Shaping a nanobody against a poly A polymerase head domain-containing protein

A surface that mixes greasy side chains with polar and charged groups poses a double problem: a binder must cover the nonpolar parts while replacing the hydrogen bonds that the polar parts would otherwise make with water. Here a nanobody faces such a site on a poly A polymerase head domain-containing protein from Burkholderiales. Nothing was measured in the laboratory; all structures and binding effects are computational predictions.

The target sequence is: MTLNDLQDLITLASPLFPYSVIGGGAVRDAFLGAPIKDVDLFVDVRSTSALEFDVQAERFAKLLGGPLLTHAAGSVTGHLSTYHIPRKDLPTVELLPVVRDVYQDVHDYDFALSQILMTPTGLLYTPAFQLDVRNLDITYTKKVRQEKSASRLVRLRNKYPNYRPKNCEVLL

The starting nanobody, which serves as the first lead, is: QVQLVESGGGLVQPGGRLRLSCAASGFISGIYMMQWYRQSPGTERELVAAINLNADFIDYGDSVKGRFTISRDNAKTTVYLEMNSLKPEDTATYYCSAVKPAGTYWGRGTQVTVSS

A model of the two together, with the target as the first chain:
């Protein structure tokens, strides 16, 4: 999938999920010309009932031509914890209901290269993302080690061997 | 495997304008970024401007921001650098580059000289 494909996807999703973005590795990898495995579509559900979200998720899966695979969340969020829309010969779309402002998530990614979103109006990225693209760096943005950050650094270095780790000492 | 040909350089007076072009040919599949760099004698090569395939990411070096404009054609094989309000400090060899995941390709450069 390309950046255009991600734009088309969020444009298709927007009438069903008005506060939604595509985030995580898919937008970074499409931007840098790498293959995409999964597409994470974050949906702010603070104003959406669980029933309404499930109805719209089923409609979206039908638009994509795939089944909606769900797993009950239990008592933590009141929403299903996983929504997967597998597609033949295309990346799986993961619907991720969240109870926060999805635009603020761009600042929370542990690597600056991941601080990019696809929104209904186009790309949104941080100054740190822009600098890493300019300088060919893989910058860790946190002061402490987070659980998955070390393994993510290994994957990023394998995908982007021309990029240099920066501020990654805490992950060693 | 990718050939880049710059054109449009020359001699211009301070305050003048130039338009540089870079044509990409050969195996252009997988190019995700096109860039302009410049280098003056005795200096390191510096970023002037960058544009991605869809023109929805554009970056400028601090010294040219507001004066230079990068663009590309609809066929996405040619990129342009519109240079306005040229200064003697803009005198350099201007290089086009094309970036793929595996590495960067460079043109031979075109000379821009800004002098009274």
């Amino acid at each position: 999938m390309t950046l255009n494909d991600l734009q088309d996807l969020i444009t298709l999703a927007s009438p069903l999920f008005p506060y939604s973005v595509i985030g995580g590795g898919a937008v970074r990898d499409a931007f840098l010309g790498a293959p995409i495995k999964d597409v994470d579509l974050f949906v702010d559900v603070r104003s959406t009932s669980a029933l309404e979200f499930d109805v719209q998720a089923e409609r979206f899966a039908k638009l994509l031509g795939g089944p909606l695979l769900t797993h009950a969340a239990g008592s933590v969020t009141g929403h299903l914890s996983t929504y997967h829309i597998p597609r033949k010969d295309l990346p799986t779309v993961e619907l991720l209901p969240v109870v926060r402002d999805v635009y603020q998530d761009v600042h929370d990614y542990d690597f600056a290269l991941s601080q990019i979103l696809m929104t209904p109006t186009g790309l949104l990225y941080t100054p740190a993302f822009q600098l890493d693209v300019r300088n060919l760096d893989i910058t860790y943005t946190k002061k402490v080690r987070q659980e998955k950050s070390a393994s993510r650094l290994v994957r990023l270095r394998n995908k982007y061997p021309n990029y240099r780790p920066k501020n990654c000492e805490v992950l060693l | 495997q990718v050939q880049l040909v710059e054109s449009g350089g020359g001699l211009v007076q301070p305050g003048g304008r130039l338009r540089l072009s870079c044509a990409a040919s050969g195996f252009i599949s997988g190019i995700y970024m096109m860039q302009w760099y410049r280098q003056s004698p005795g200096t390191e090569r510096e970023l002037v401007a960058a544009i991605n395939l869809n023109a929805d990411f554009i970056d400028y070096g601090d010294s040219v921001k507001g004066r230079f404009t990068i663009s590309r054609d609809n066929a996405k094989t040619t990129v342009y650098l519109e240079m306005n309000s040229l200064k003697p400090e803009d005198t350099a060899t201007y290089y086009c580059s094309a970036v793929k995941p595996a590495g960067t390709y460079w043109g031979r450069g075109t000379q821009v000289t800004v002098s009274s």

Residues are numbered sequentially along each chain, without an antibody numbering scheme.

Is p.Phe57Ile deleterious to binding of the target? Yes, it is predicted to be deleterious, and the starting design stays. In the binder's CDR2 loop, Phe57 nestles against target Phe31, Tyr125, Phe129, Gln130 and Val133. With isoleucine, the nanobody cannot be placed reliably. A smaller, branched side chain probably fits this largely aromatic patch less well than a flat ring.

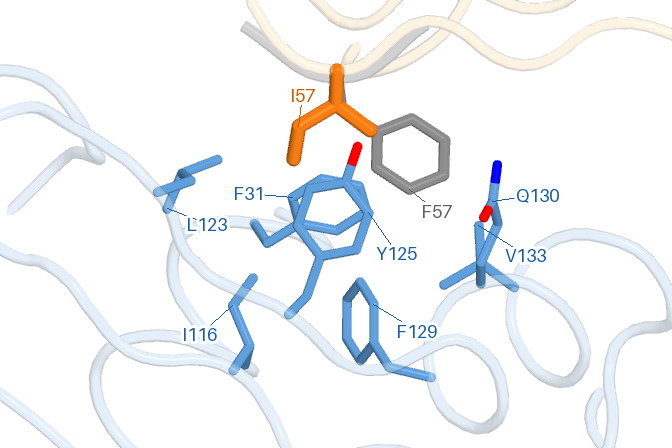
The p.Phe57Ile variant is laid onto the earlier pose, with the old side chain gray, the new one orange and target residues, including Phe31, Tyr125 and Phe129, blue. Throughout, dashed lines are the polar contacts of just the one model drawn; a bond that most other predictions lack is treated as absent in the text.

Would you expect p.Asn52His/p.Thr104Val to help this binder engage the target? Yes, it is predicted to help, and the variant becomes the current lead. In CDR2, His52 keeps the asparagine's contact with target Phe31 and adds a hydrogen bond to that residue's backbone. In CDR3, Val104 grazes target Leu136 and Asn162, whereas threonine had no steady partner.

Elsewhere, binder Tyr32 gains contact with target Gly33, and binder Met33 with target Val133, while binder Asn54, Asp56 and Phe57 let go of target Asn4, Leu123 and Phe129, respectively. The new hydrogen bond may contribute, but this trial cannot separate the two mutations.

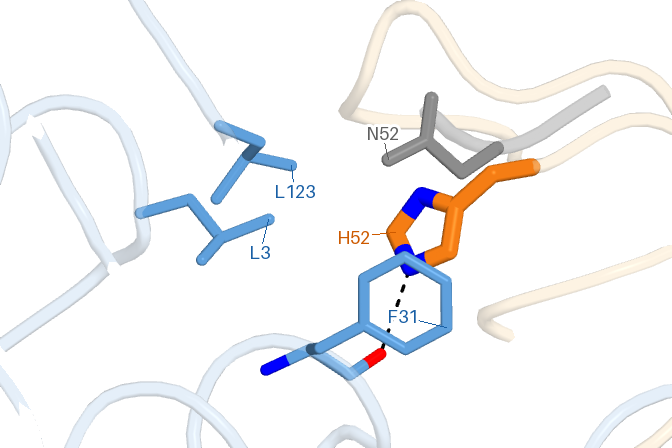
The p.Asn52His mutation is shown with target Leu3, Phe31 and Leu123.

Is binding to the target worse or better with p.Tyr32Asn/p.Phe57Glu? Far worse, by prediction, so both are dropped. In the current lead, Tyr32 of CDR1 rests on target Leu32 and Gly33 and hydrogen-bonds to target Tyr163, while binder Phe57 covers the aromatic patch. The variant has no dependable bound structure. Removing both rings and bringing a charge to a greasy surface are plausible costs, though their shares are unknown.

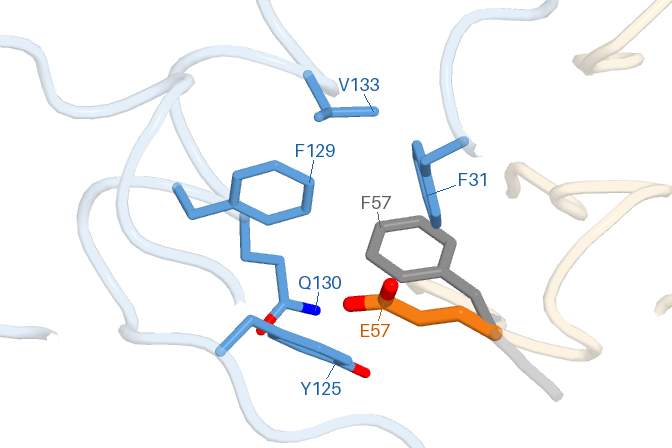
The p.Phe57Glu mutation is overlaid on the earlier pose beside target Phe31, Tyr125, Phe129, Gln130 and Val133.

True or false: the p.Met33Ile variant binds the target less tightly than the current lead does. False; it is predicted to bind more tightly and takes over as the current lead. Met33 in CDR1 leans on target Val133, whereas isoleucine only brushes Val133 and Phe31. Binder Tyr32 also loses contact with target Gly33, and binder Pro101 with target Tyr160. These contacts do not explain the gain; perhaps the stiffer isoleucine helps shape the binding surface.

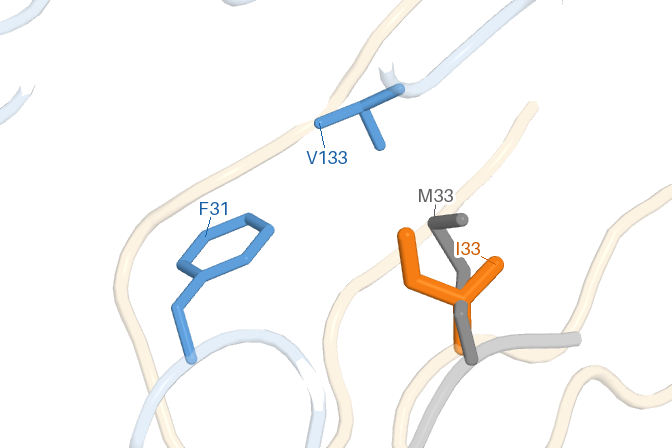
The p.Met33Ile mutation is shown with target Phe31 and Val133.

Is p.Pro101Asn deleterious to binding of the target? No; it is computed to be advantageous and is carried forward. Pro101 in CDR3 lies against target Gly33, while Asn101 uses its backbone to hydrogen-bond to target Asn162. Replacing proline frees a backbone NH and relaxes the loop's geometry, so the benefit may owe more to the main chain than to asparagine's side chain.

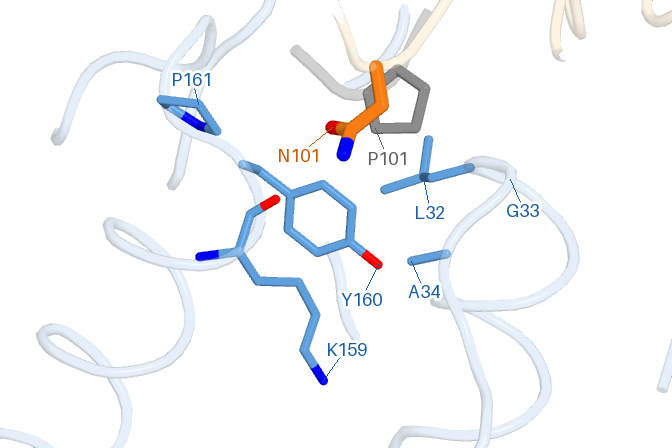
The p.Pro101Asn mutation appears among target residues including Gly33, Lys159, Tyr160 and Pro161.

Would you expect p.Ala55Gly to help this binder engage the target? No, it is predicted to hinder engagement severely, and alanine stays. Ala55 in CDR2 lightly touches target Leu3 and Leu123, and glycine keeps only the touch on Leu3. So small a loss hardly explains the result. Glycine's flexibility may loosen the loop that carries binder His52 and Phe57.

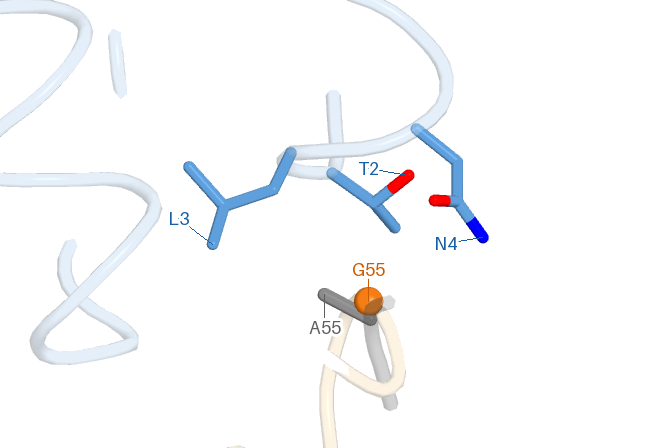
The p.Ala55Gly mutation is shown near target Thr2, Leu3 and Asn4, with the old binder laid onto the new pose.

Is binding to the target worse or better with p.Asp56Asn? Neither; predicted binding is about unchanged, and the current lead keeps aspartate. Either residue at this CDR2 position merely skims target Tyr125, which suggests that the negative charge matters little here.

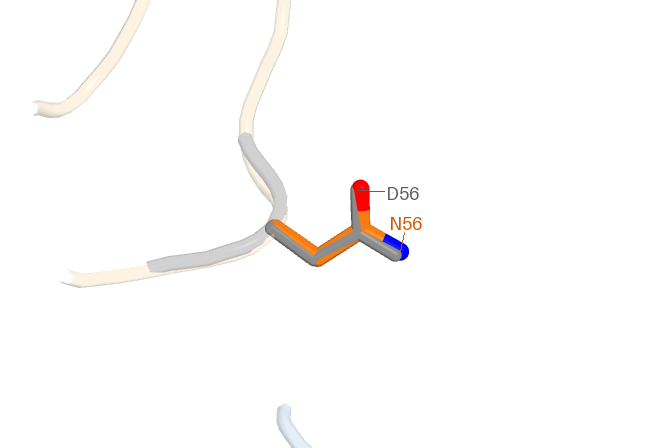
The p.Asp56Asn mutation is shown with no target residue close enough to be drawn.

True or false: the p.Ile33Val variant binds the target less tightly than the current lead does. True, its modelled binding is much weaker, so isoleucine remains. Binder Ile33 makes only glancing contact with target Phe31 and Val133, yet shortening it by one carbon leaves no trustworthy placement. Valine is also branched and stiff, so stiffness alone cannot explain isoleucine's advantage over methionine. Size and shape probably matter together.

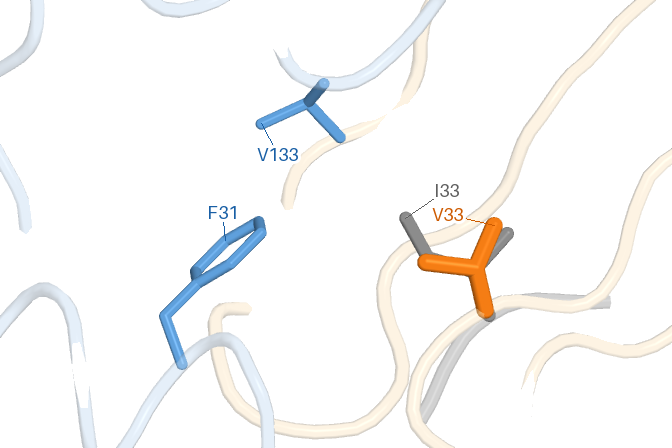
The p.Ile33Val variant is laid onto the earlier pose beside target Phe31 and Val133.

Is p.Tyr32His deleterious to binding of the target? Yes, the prediction is deleterious, and the mutation is set aside. Like tyrosine, binder His32 rests on target Leu32, but it trades the hydrogen bond to target Tyr163 for one to the Leu32 backbone. Binder Asn101 also gains contact with target Tyr160. These additions apparently fail to make up for tyrosine's larger ring and longer reach.

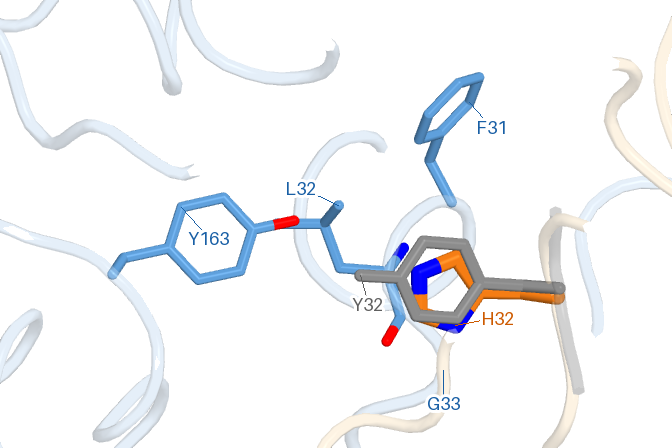
The p.Tyr32His mutation is shown with target Phe31, Leu32, Gly33 and Tyr163.

Would you expect p.Tyr32Leu to help this binder engage the target? No, it is expected to hinder engagement greatly, and tyrosine is retained. The new CDR1 leucine sits against target Leu32 and Gly33, but its side chain cannot hydrogen-bond to target Tyr163. A new bond from binder Tyr37 to the backbone of target Arg134 does not compensate. Greasy contact alone seems insufficient at this position.

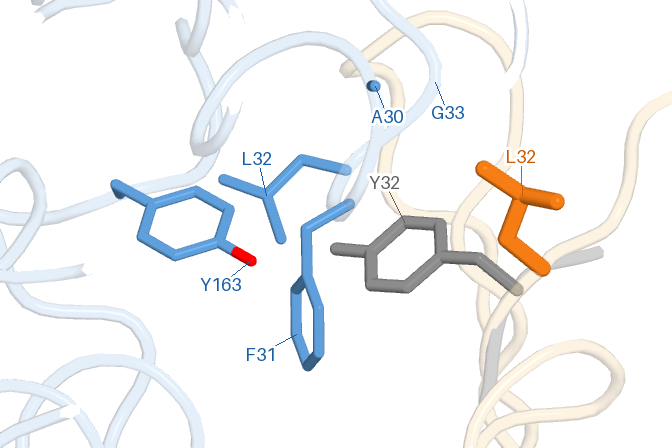
The p.Tyr32Leu mutation appears with target residues including Leu32, Gly33 and Tyr163.

Is binding to the target worse or better with p.Phe57Leu? Much worse in the prediction, so the current lead stands. Binder Phe57 lies against target Phe31, Tyr125, Phe129, Gln130 and Val133, and leucine yields no convincing complex. Together with the isoleucine trial, this suggests that the patch needs the breadth of an aromatic ring as well as a hydrophobic partner.

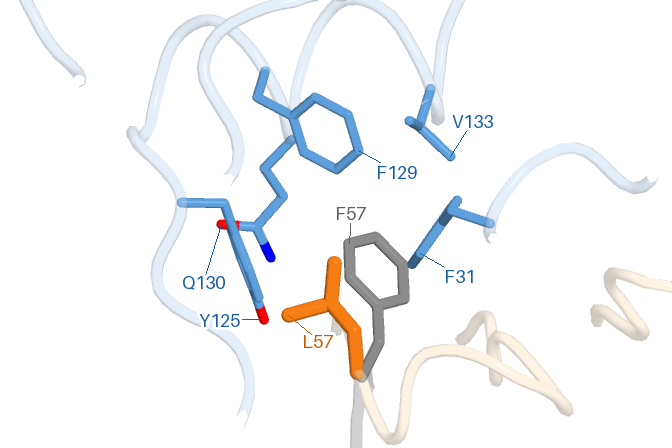
The p.Phe57Leu variant is overlaid on the earlier pose among target Phe31, Tyr125, Phe129, Gln130 and Val133.

True or false: the p.His52Phe variant binds the target less tightly than the current lead does. True, it is predicted to bind far less tightly and is discarded. Binder His52 both touches target Phe31 and hydrogen-bonds to its backbone; with phenylalanine, the binding arrangement becomes uncertain. The larger ring has no nitrogen to make that bond, and may crowd the site or leave a backbone group unpartnered.

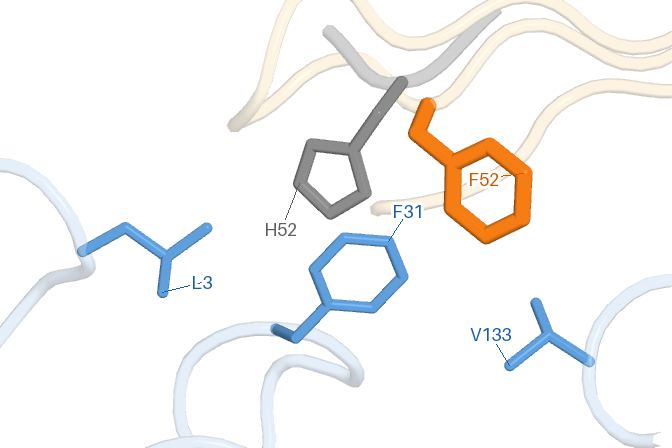
The p.His52Phe mutation is shown with target Leu3, Phe31 and Val133.

Is p.Asp59Thr/p.Ala102Arg deleterious to binding of the target? Yes, it is computed to be strongly deleterious, and neither mutation is kept. Asp59 in CDR2 lies against target Gln130, hydrogen-bonds to it and forms a salt bridge with target Arg134. Ala102 in CDR3 just reaches target Asn162. The variant cannot be positioned with confidence. The lost negative charge, the bulky new arginine or both could be responsible.

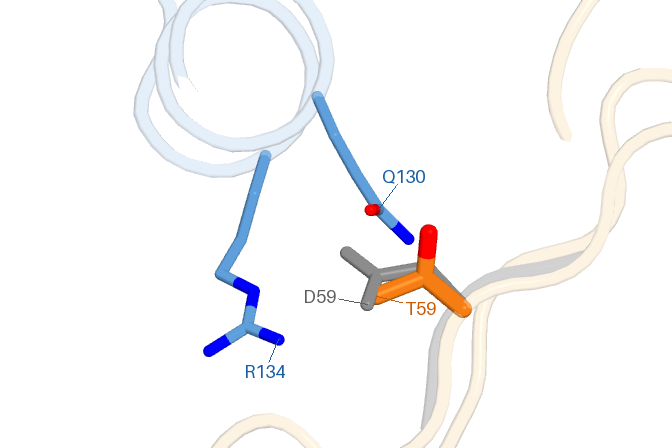
The p.Asp59Thr mutation is laid onto the earlier pose beside target Gln130 and Arg134.

Would you expect p.His52Phe/p.Val104Thr to help this binder engage the target? No, modelled engagement is much poorer, and the current lead is unchanged. The pair replaces binder His52, which bonds to the backbone of target Phe31, and binder Val104, which grazes target Leu136. No reliable complex emerges. Since p.His52Phe is already very damaging alone, this trial says little about position 104.

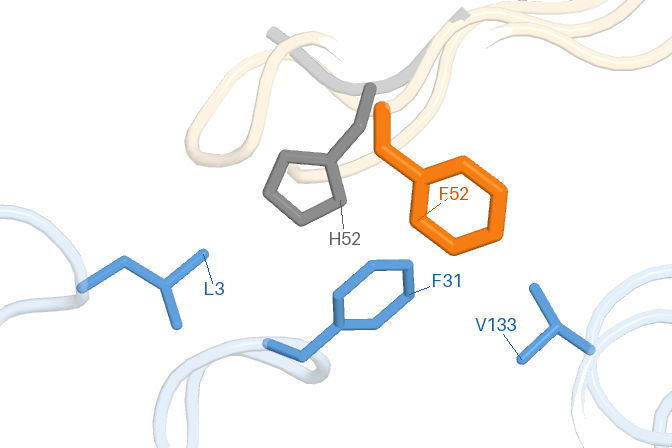
The p.His52Phe mutation of this pair is overlaid on the earlier pose near target Leu3, Phe31 and Val133.

Is binding to the target worse or better with p.Tyr32Met/p.Asn101Trp? Far worse, as computed, and both are left out. Binder Met32 rests on target Leu32 and Gly33 but lacks tyrosine's bond to target Tyr163. In CDR3, Trp101 exchanges the backbone bond to target Asn162 for one to the backbone of target Leu32, and spreads over target Gly33, Ala34, Pro35, Lys159 and Tyr160.

Binder Tyr37 also gains a hydrogen bond to the backbone of target Arg134, and the backbone of binder Ala102 gains one to target Asn162. Broader contact thus need not improve a design. Losing Tyr32 fits the earlier setbacks, but tryptophan's own effect is unknown.

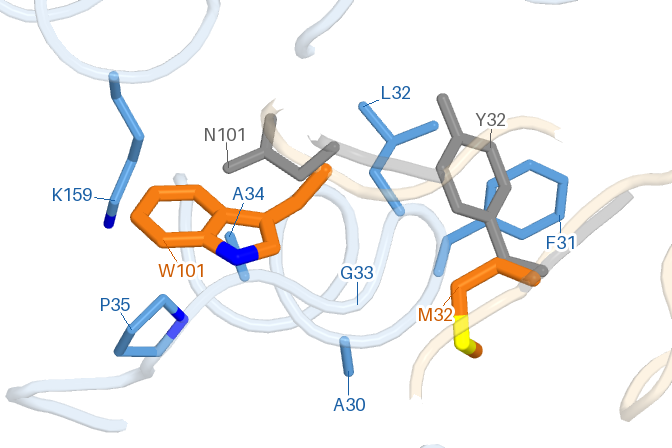
The p.Tyr32Met/p.Asn101Trp mutations are shown with target residues including Leu32, Gly33, Pro35 and Lys159.

The best design overall carries p.Met33Ile/p.Asn52His/p.Pro101Asn/p.Thr104Val. It is predicted to bind far better than the starting nanobody, and its interface is modelled with confidence.

Its sequence is: QVQLVESGGGLVQPGGRLRLSCAASGFISGIYIMQWYRQSPGTERELVAAIHLNADFIDYGDSVKGRFTISRDNAKTTVYLEMNSLKPEDTATYYCSAVKNAGVYWGRGTQVTVSS

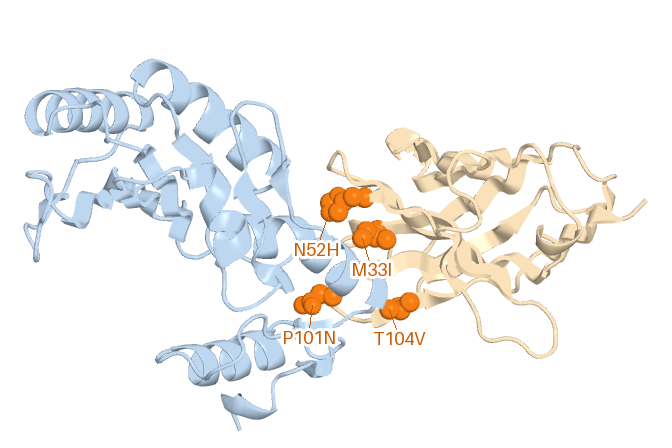
The final complex is shown with the target pale blue, the binder pale orange and the side chains that differ from the start as orange spheres.

What does this target want from a binder? The predictions favor an aromatic ring at binder position 57 for the patch around target Phe31, Tyr125 and Phe129. They also favor rings that combine packing with a hydrogen bond: binder His52 for the backbone of target Phe31, and binder Tyr32 for target Leu32 and Tyr163. Binder Asp59 supplies an acidic partner for target Gln130 and Arg134, though it is never tested alone, and the framework meets the same arginine through Leu47 and the backbone of Tyr60.

Around these anchors, the predictions favor isoleucine at binder position 33, alanine over glycine at 55, and asparagine over proline at 101, where the backbone can bond to target Asn162. Position 56 accepts aspartate or asparagine, and the value of Val104 is unresolved. They argue against aliphatic replacements for binder Phe57 or Tyr32, histidine at 32, phenylalanine at 52, and trimming Ile33 or Ala55 merely because their contacts look slight.